The target is a DUF192 domain-containing protein from an archaeon, possibly a single domain of it: MIKNKTTNQLITTKVIRAKSFWRQGLGLMFHKRNNLIMHFKQTKTISLHNFFVFYPLEIIILNKYREVIEINPAFKPFTFYTAKNKGSYCIELGTIDATNKVSIGDVLEF

The starting design is a 71-residue minibinder: DDEDEDDNLTPEEKRAVRVFMRGMRELAREAKKTGDTLELLARLMSNPEFAAAYYILQDAYREGRFKYEYV

Predicted complex (target, then binder):
């Protein structure tokens, strides 16, 4: 479950966690519409691909405090996205209009 | 001491991830130069090593070996 702690709004009830380097590399490949959280041990520049994911994703980048620092509302299939800010978490959302529920500076609970 | 403790991938599947991700990084680099991502993907899929890696991972998914923790 992902909740916006700042606004007390539910974003999604179901989300997969990818902790390992291997699972993070694959992301949501092969999955039907779904949601994913990646946690990186070190704050870093996050680079993503959306290859073999046949639906657009909405992306939220968070710092180590789970504070929203970057939002990409339209990560199209078969493209690349590199975040401008270093982050500690990346949320990939197949849920439609999920990023309408978040703003930069909001703190998320997950 | 395994950083991948929640990971159910076999050593072969982990090698396939490495091969796949190396190909994707090269594609990303070349796509910045040309912008023709689908052509570059087609060439990458024509590489036997990359294609084998892709199909190993696809089979792992179909066989249910991608185990994820729901939160």
């Amino acid at each position: 479950m992902i909740k916006n702690k700042t606004t007390n709004q539910l974003i999604t009830t179901k989300v997969i966690r990818a902790k390992s380097f291997w699972r993070q590399g694959l992301g949501l490949m092969f999955h039907k519409r779904n949601n994913l959280i990646m946690h990186f041990k070190q704050t870093k520049t996050i680079s993503l691909h959306n290859f073999f994911v046949f639906y657009p994703l909405e992306i939220i980048i968070l710092n180590k405090y789970r504070e929203v620092i970057e939002i990409n509302p339209a990560f199209k299939p078969f493209t690349f996205y590199t975040a401008k800010n270093k982050g500690s978490y990346c949320i990939e959302l197949g849920t439609i209009d999920a990023t309408n529920k978040v703003s930069i500076g909001d703190v998320l609970e997950f | 001491d395994d950083e991948d403790e929640d990971d159910n991938l076999t050593p072969e599947e982990k090698r396939a991830v490495r091969v796949f991700m190396r190909g994707m990084r090269e594609l990303a680099r070349e796509a910045k130069k040309t912008g023709d991502t689908l052509e570059l993907l087609a060439r990458l899929m024509s590489n036997p090593e990359f294609a084998a890696a892709y199909y190993i991972l696809q089979d792992a998914y179909r066989e249910g070996r991608f185990k994820y923790e729901y939160v």

The target site is rich in aromatic side chains. A helix presents W22, R23 and L26, the following loop carries M29, F30 and H31, and a further patch includes H49, F51, F52, F78 and F80. The binder covers these surfaces with three helices and its terminal loops, and its C-terminal tail makes backbone hydrogen bonds to target M1, V15 and R17.

Every structure and binding outcome described here is computed rather than measured. The working design, initially the starting sequence, is the best so far and the reference for each step.

## Step 1: Positions 61 and 69

Mutating Y to W at position 61 and E to D at position 69 leaves predicted binding about the same. W61, in the third helix, still lies against target F30 but lacks the tyrosine's contact with target H31 and its hydrogen bond to the F30 backbone. Position 69 bonds to target R17 through its backbone, which a shorter side chain preserves. Neither mutation is kept.

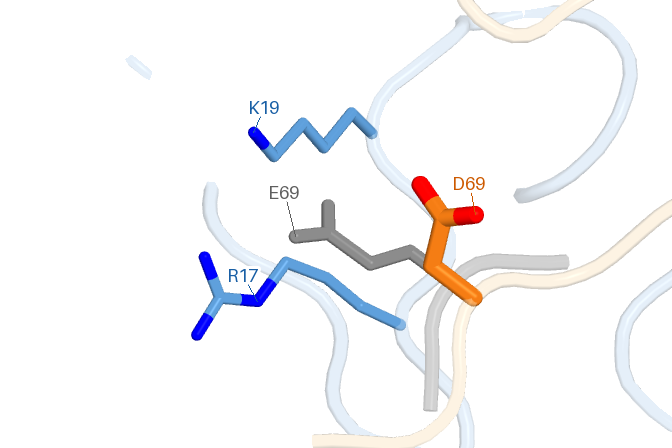
E to D at position 69 near target R17 and K19, with the old side chain in gray, the new one in orange and target residues in blue. In every panel, a dashed line is a polar contact in that particular model; the discussion ignores those that don't recur across predictions.

## Step 2: Positions 57 and 61

L to A at position 57, with Y to V at position 61, has little predicted effect on binding. A57 loses target L26 and only grazes target F30, while V61 still reaches target F30 and H31. The binder shifts, and its F20 and M21 pick up contacts that may offset the smaller side chains. The starting design stays.

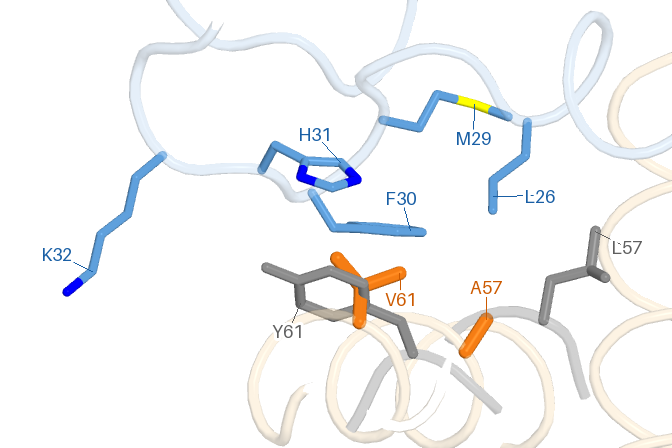
L to A at position 57 and Y to V at position 61, near target L26, F30 and H31.

## Step 3: Position 68

Y to D at position 68 is predicted to boost binding greatly. In the tail, the tyrosine simply rests against target I16, R23 and H31. Aspartate keeps touching I16 and H31 while forming a salt bridge with R23 and a hydrogen bond to H31, so a small acid appears to suit this basic, polar spot much better than a ring.

Nearby, binder F66 and Y70 gain hydrogen bonds to target R23 and N34, respectively, although binder Y61 loses its bond to target F30. D68 enters the working design.

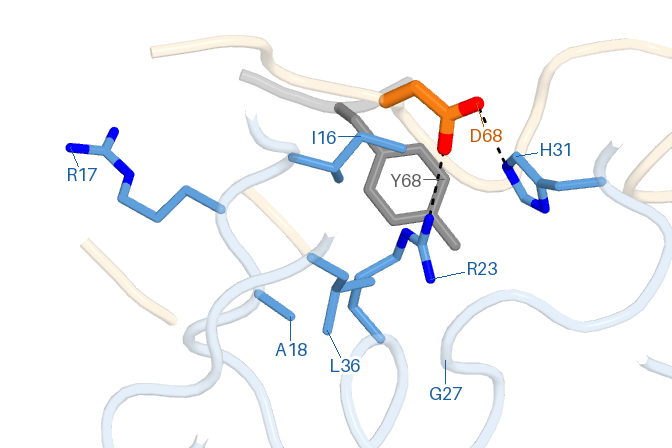
Y to D at position 68, among target I16, R23 and H31.

## Step 4: Positions 54 and 61

Together, Y to F at position 54 and Y to L at position 61 are predicted to diminish binding sharply. F54 keeps the contacts with target F30 and F52, but L61 no longer reaches target H31. In the tail, F66 loses target F30 and its bond to target R23, and D68 loses packing against H31. Y61 may help seat the tail, though this pair cannot isolate its role. Both mutations are dropped.

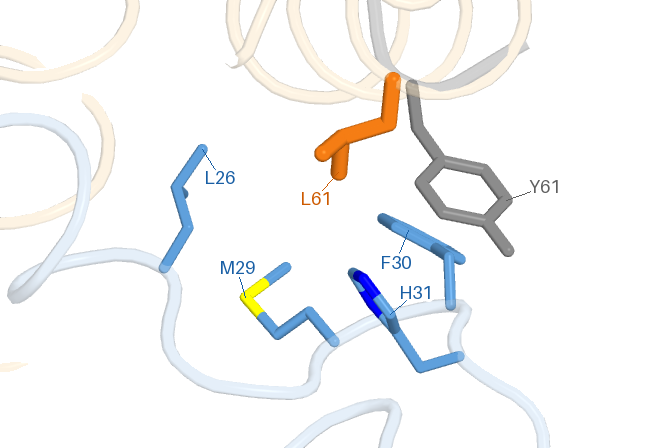
Y to L at position 61, near target F30 and H31.

## Step 5: Position 66

Changing F to L at position 66 is predicted to diminish binding. Leucine still touches target R23 and L26, but the contact with target F30 and the backbone hydrogen bond to R23 disappear. The larger ring is probably needed to span these residues, and F66 stays.

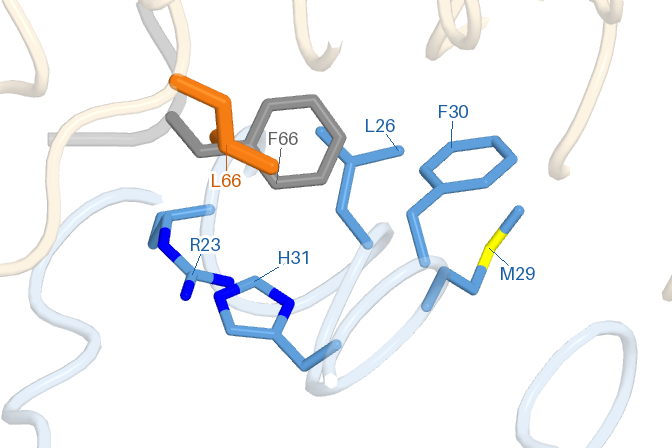
F to L at position 66, near target R23, L26 and F30.

## Step 6: Positions 9 and 17

L to N at position 9 and V to P at position 17 are predicted to diminish binding substantially. L9, in the N-terminal loop, brushes target W22 and L26, whereas asparagine makes no lasting contact. P17 keeps W22 but loses L26, and proline may distort the first helix because it lacks a backbone NH. Binder D6 also loses a hydrogen bond to target S20. The pair is discarded.

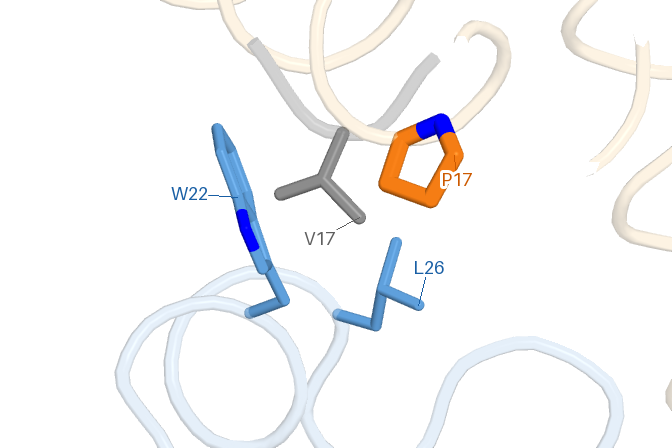
V to P at position 17, beside target W22 and L26.

## Step 7: Positions 24 and 61

Predicted binding diminishes with M to E at position 24 and Y to F at position 61. E24, in the first helix, trades target H49 for F52 and remains against F51, placing a charge among aromatic rings, which is probably costly. F61 retains target F30 and H31, though an effect of the missing hydroxyl cannot be excluded. Neither is adopted.

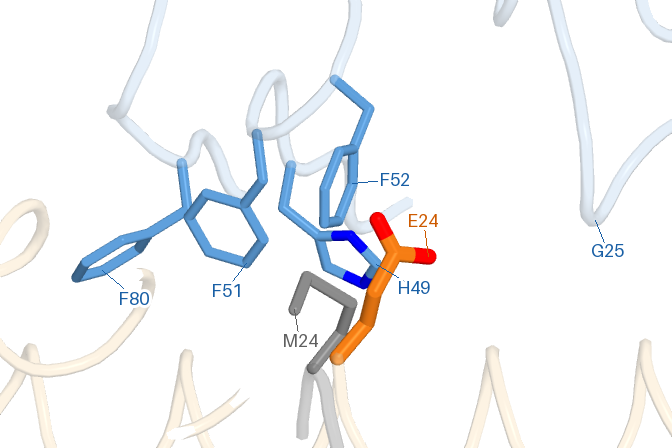
M to E at position 24, near target H49, F51 and F52.

## Step 8: Positions 5 and 21

With E to Y at position 5 and M to S at position 21, predicted binding is essentially unchanged. Position 5 has no stable target contact either way. Serine gives up the methionine's contacts with target G25 and H49, suggesting that these contribute little. The working design stands.

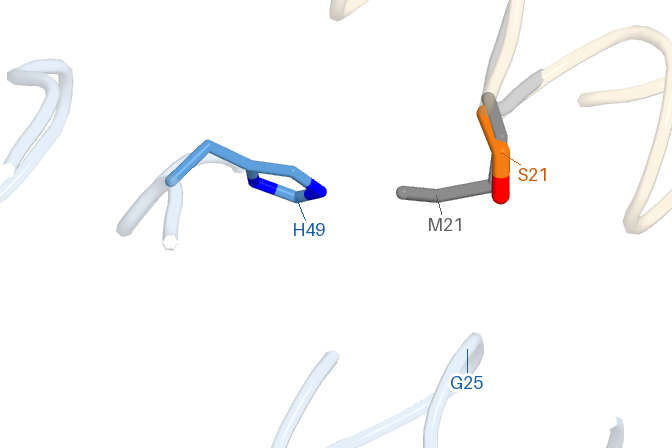
M to S at position 21, near target G25 and H49.

## Step 9: Positions 5 and 9

E to N at position 5 plus L to V at position 9 is predicted to diminish binding severely. Position 5 remains uninvolved, and valine loses the leucine's light touch on target W22 and L26. The bond from binder D6 to target S20 disappears, as in step 6. The direct loss seems too small to explain the result, so L9 may help position its loop. Both mutations are set aside.

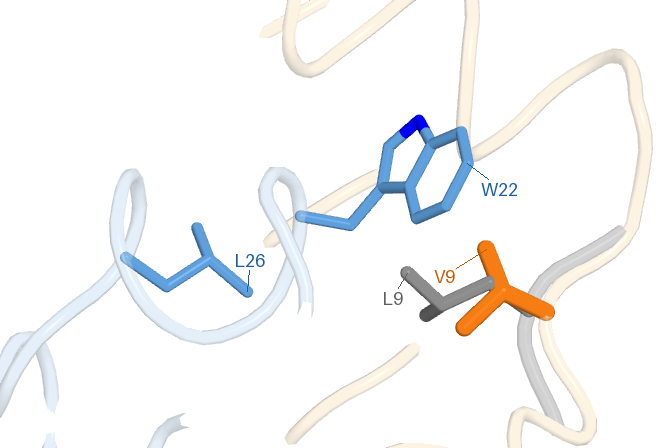
L to V at position 9, near target W22 and L26.

## Step 10: Positions 2 and 61

Combining D to E at position 2 with Y to L at position 61 is predicted to diminish binding markedly. E2 gains a salt bridge to target K41, but L61 again loses target H31, and binder F66 again loses target F30 and its bond to target R23. The repeat of step 4 points toward L61 as the likely cause. Neither is retained.

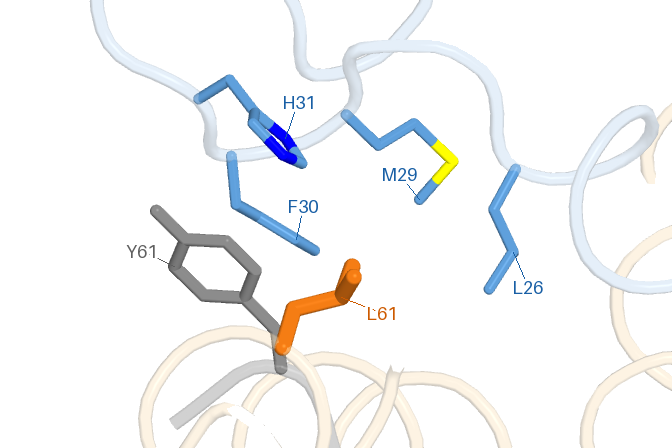
Y to L at position 61, beside target L26, F30 and H31.

## Step 11: Positions 28 and 54

A to K at position 28 and Y to F at position 54 are predicted to boost binding. Like alanine, K28 in the first helix touches target F80, but its long chain also carries an amino group to hydrogen-bond with target S47 and T82. F54 keeps target F30 and F52, a nonpolar setting with little apparent use for a hydroxyl. Either mutation could contribute, and both join the working design.

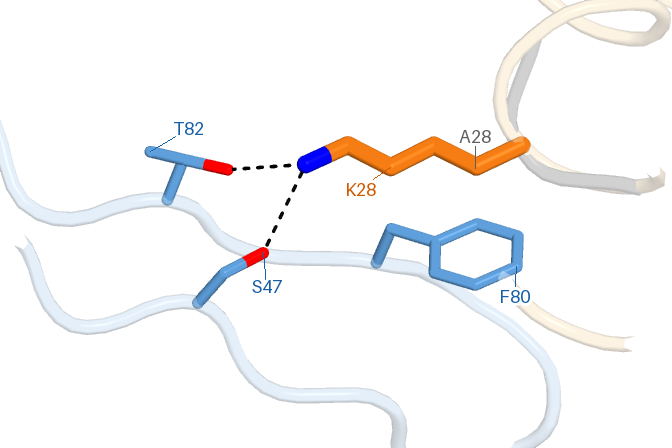
A to K at position 28, near target S47, F80 and T82.

## Step 12: Positions 24 and 61

M to Q at position 24, alongside Y to V at position 61, is predicted to diminish binding strongly. Q24 hydrogen-bonds to target H49 but leaves target F51. V61 touches target L26, F30 and H31, yet binder F66 loses F30 again. Valine is tolerated in step 2, so the cost may come from polarity at 24 or from a greater need for Y61 once D68 is present. The pair is not kept.

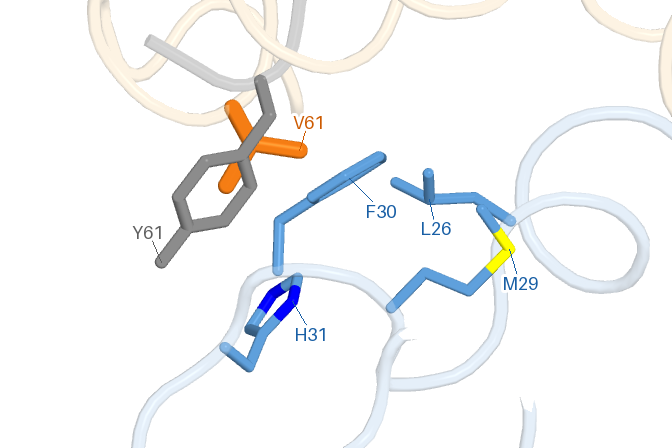
Y to V at position 61, near target L26, F30 and H31.

## Step 13: Positions 28 and 54

Predicted binding holds steady after K to M at position 28 and F to M at position 54. M28 keeps target F80 without the hydrogen bonds to target S47 and T82, and M54 keeps target F30 and F52. Those bonds therefore seem dispensable in this combination. K28 and F54 remain.

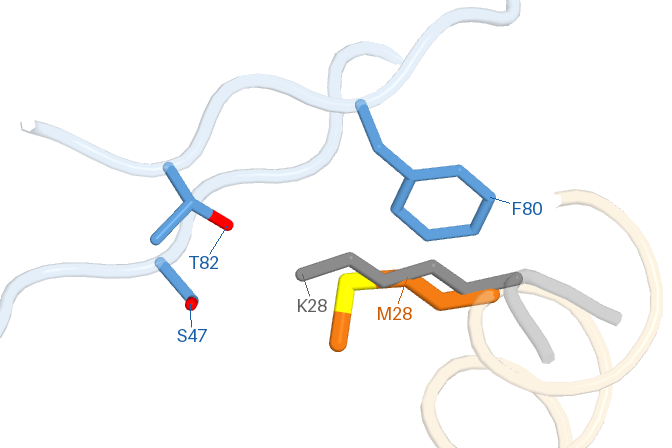
K to M at position 28, near target S47, F80 and T82.

## Step 14: Position 9

On its own, L to I at position 9 is predicted to diminish binding. Isoleucine touches target W22 instead of L26, and binder D6 loses its hydrogen bonds to target K19 and S20. All three replacements of L9 coincide with lost D6 bonding, suggesting that leucine's particular shape holds the loop in place. L9 stays.

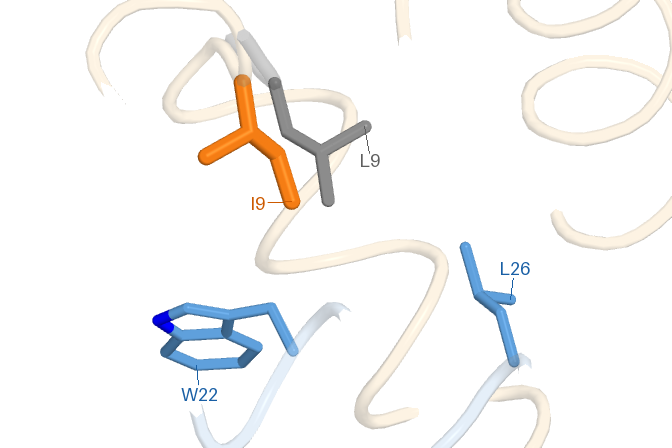
L to I at position 9, beside target W22 and L26.

## Step 15: Positions 66 and 70

F to M at position 66 and Y to I at position 70 are predicted to diminish binding. M66 retains only target L26, losing F30 and the bond to R23 much as leucine does. I70 keeps target K14 and I16 but loses V15 and, lacking a hydroxyl, the hydrogen bond to N34. Either loss could matter, and both aromatic residues are retained.

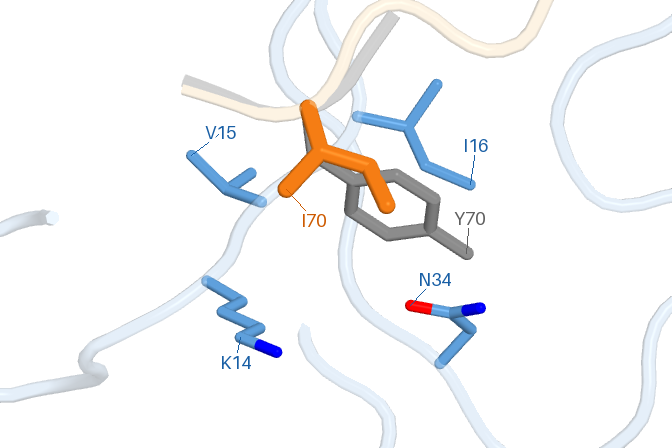
Y to I at position 70, near target K14, V15, I16 and N34.

## Step 16: Positions 18 and 54

Mutating R to L at position 18 and F to L at position 54 is predicted to boost binding. In the first helix, R18 touches only target W22, while leucine reaches both F21 and W22, plausibly a better nonpolar match for two rings. L54 preserves the contacts with target F30 and F52, and binder M45 gains F52. Both mutations are carried forward.

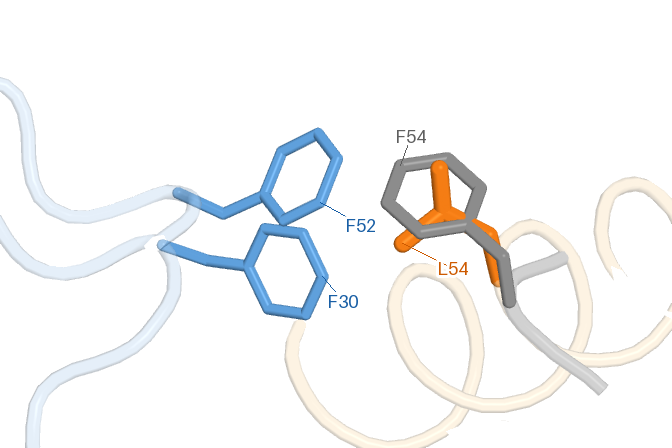
F to L at position 54, beside target F30 and F52.

## Step 17: Position 37

T to I at position 37 makes no appreciable difference to predicted binding. Both residues rest on target F51 from the second helix, so the extra hydrophobicity seems to add little. T37 stays.

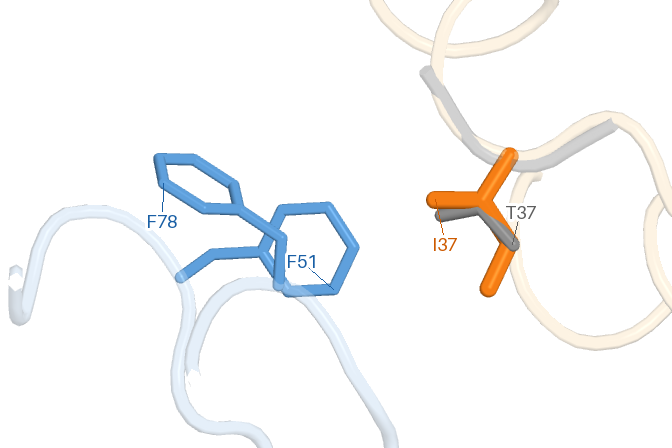
T to I at position 37, near target F51 and F78.

## Step 18: Positions 14 and 20

The pairing of K to L at position 14 and F to Y at position 20 is predicted to diminish binding. L14 keeps target W22, and Y20 adds a hydrogen bond to target H49 while keeping M29 and F52. However, binder L9 loses target L26, binder L18 loses W22, and binder F66 loses its bond to target R23. These indirect losses may outweigh the gains, though their source is unclear. Neither mutation is kept.

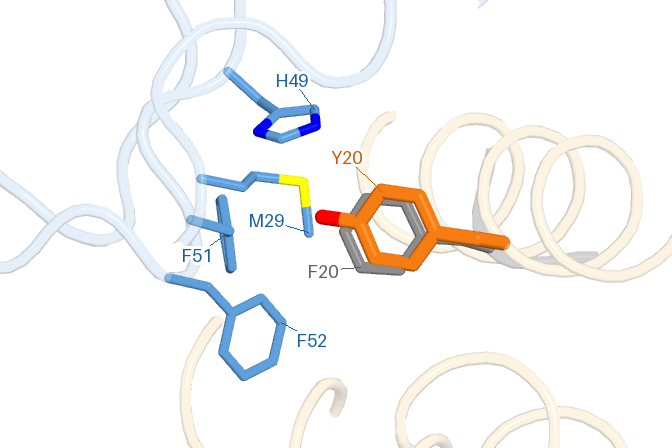
F to Y at position 20, among target M29, H49 and F52.

## Step 19: Positions 5 and 54

E to Q at position 5 and L to F at position 54 leave predicted binding level. Position 5 still has no lasting contact, and either residue at 54 touches target F30 and F52. This suggests that L18 supplies most of the gain in step 16. The working design is unchanged.

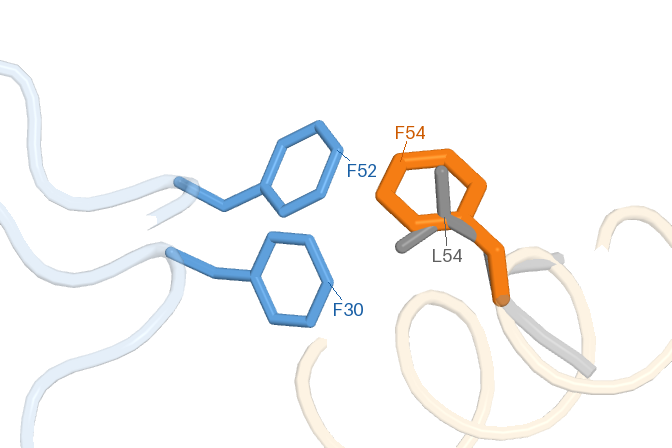
L to F at position 54, beside target F30 and F52.

## The final design

The best design comes from step 16 and carries L18, K28, L54 and D68. It is predicted to bind far better than the start, with a confidently modelled interface.

Its sequence is: DDEDEDDNLTPEEKRAVLVFMRGMRELKREAKKTGDTLELLARLMSNPEFAAALYILQDAYREGRFKDEYV

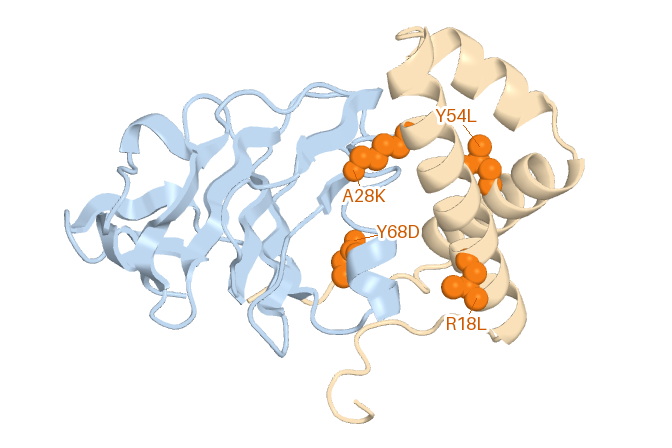
The final complex, with the target in pale blue, the binder in pale orange and side chains that differ from the start as orange spheres.

## What this target wants

The predictions most clearly favor a small acid at binder position 68, paired with target R23 and H31. Around it, they favor keeping binder Y61 and F66 against target F30, and retaining the tail's backbone bonds to the target.

Along the target helix, they favor binder L9, which appears to support the hydrogen bonds of binder D6, and probably leucine at 18 against target F21 and W22. Toward target F51 and F80, methionine at 24 and a long side chain at 28 fare well. Position 54 accepts F, L or M, and positions 21 and 37 show some latitude.

The predictions argue against replacing L9 or F66 and, less certainly because the mutations come in pairs, against leucine at 61, proline at 17 and polar residues at 24. A new hydrogen bond or salt bridge is not enough when established packing is lost elsewhere.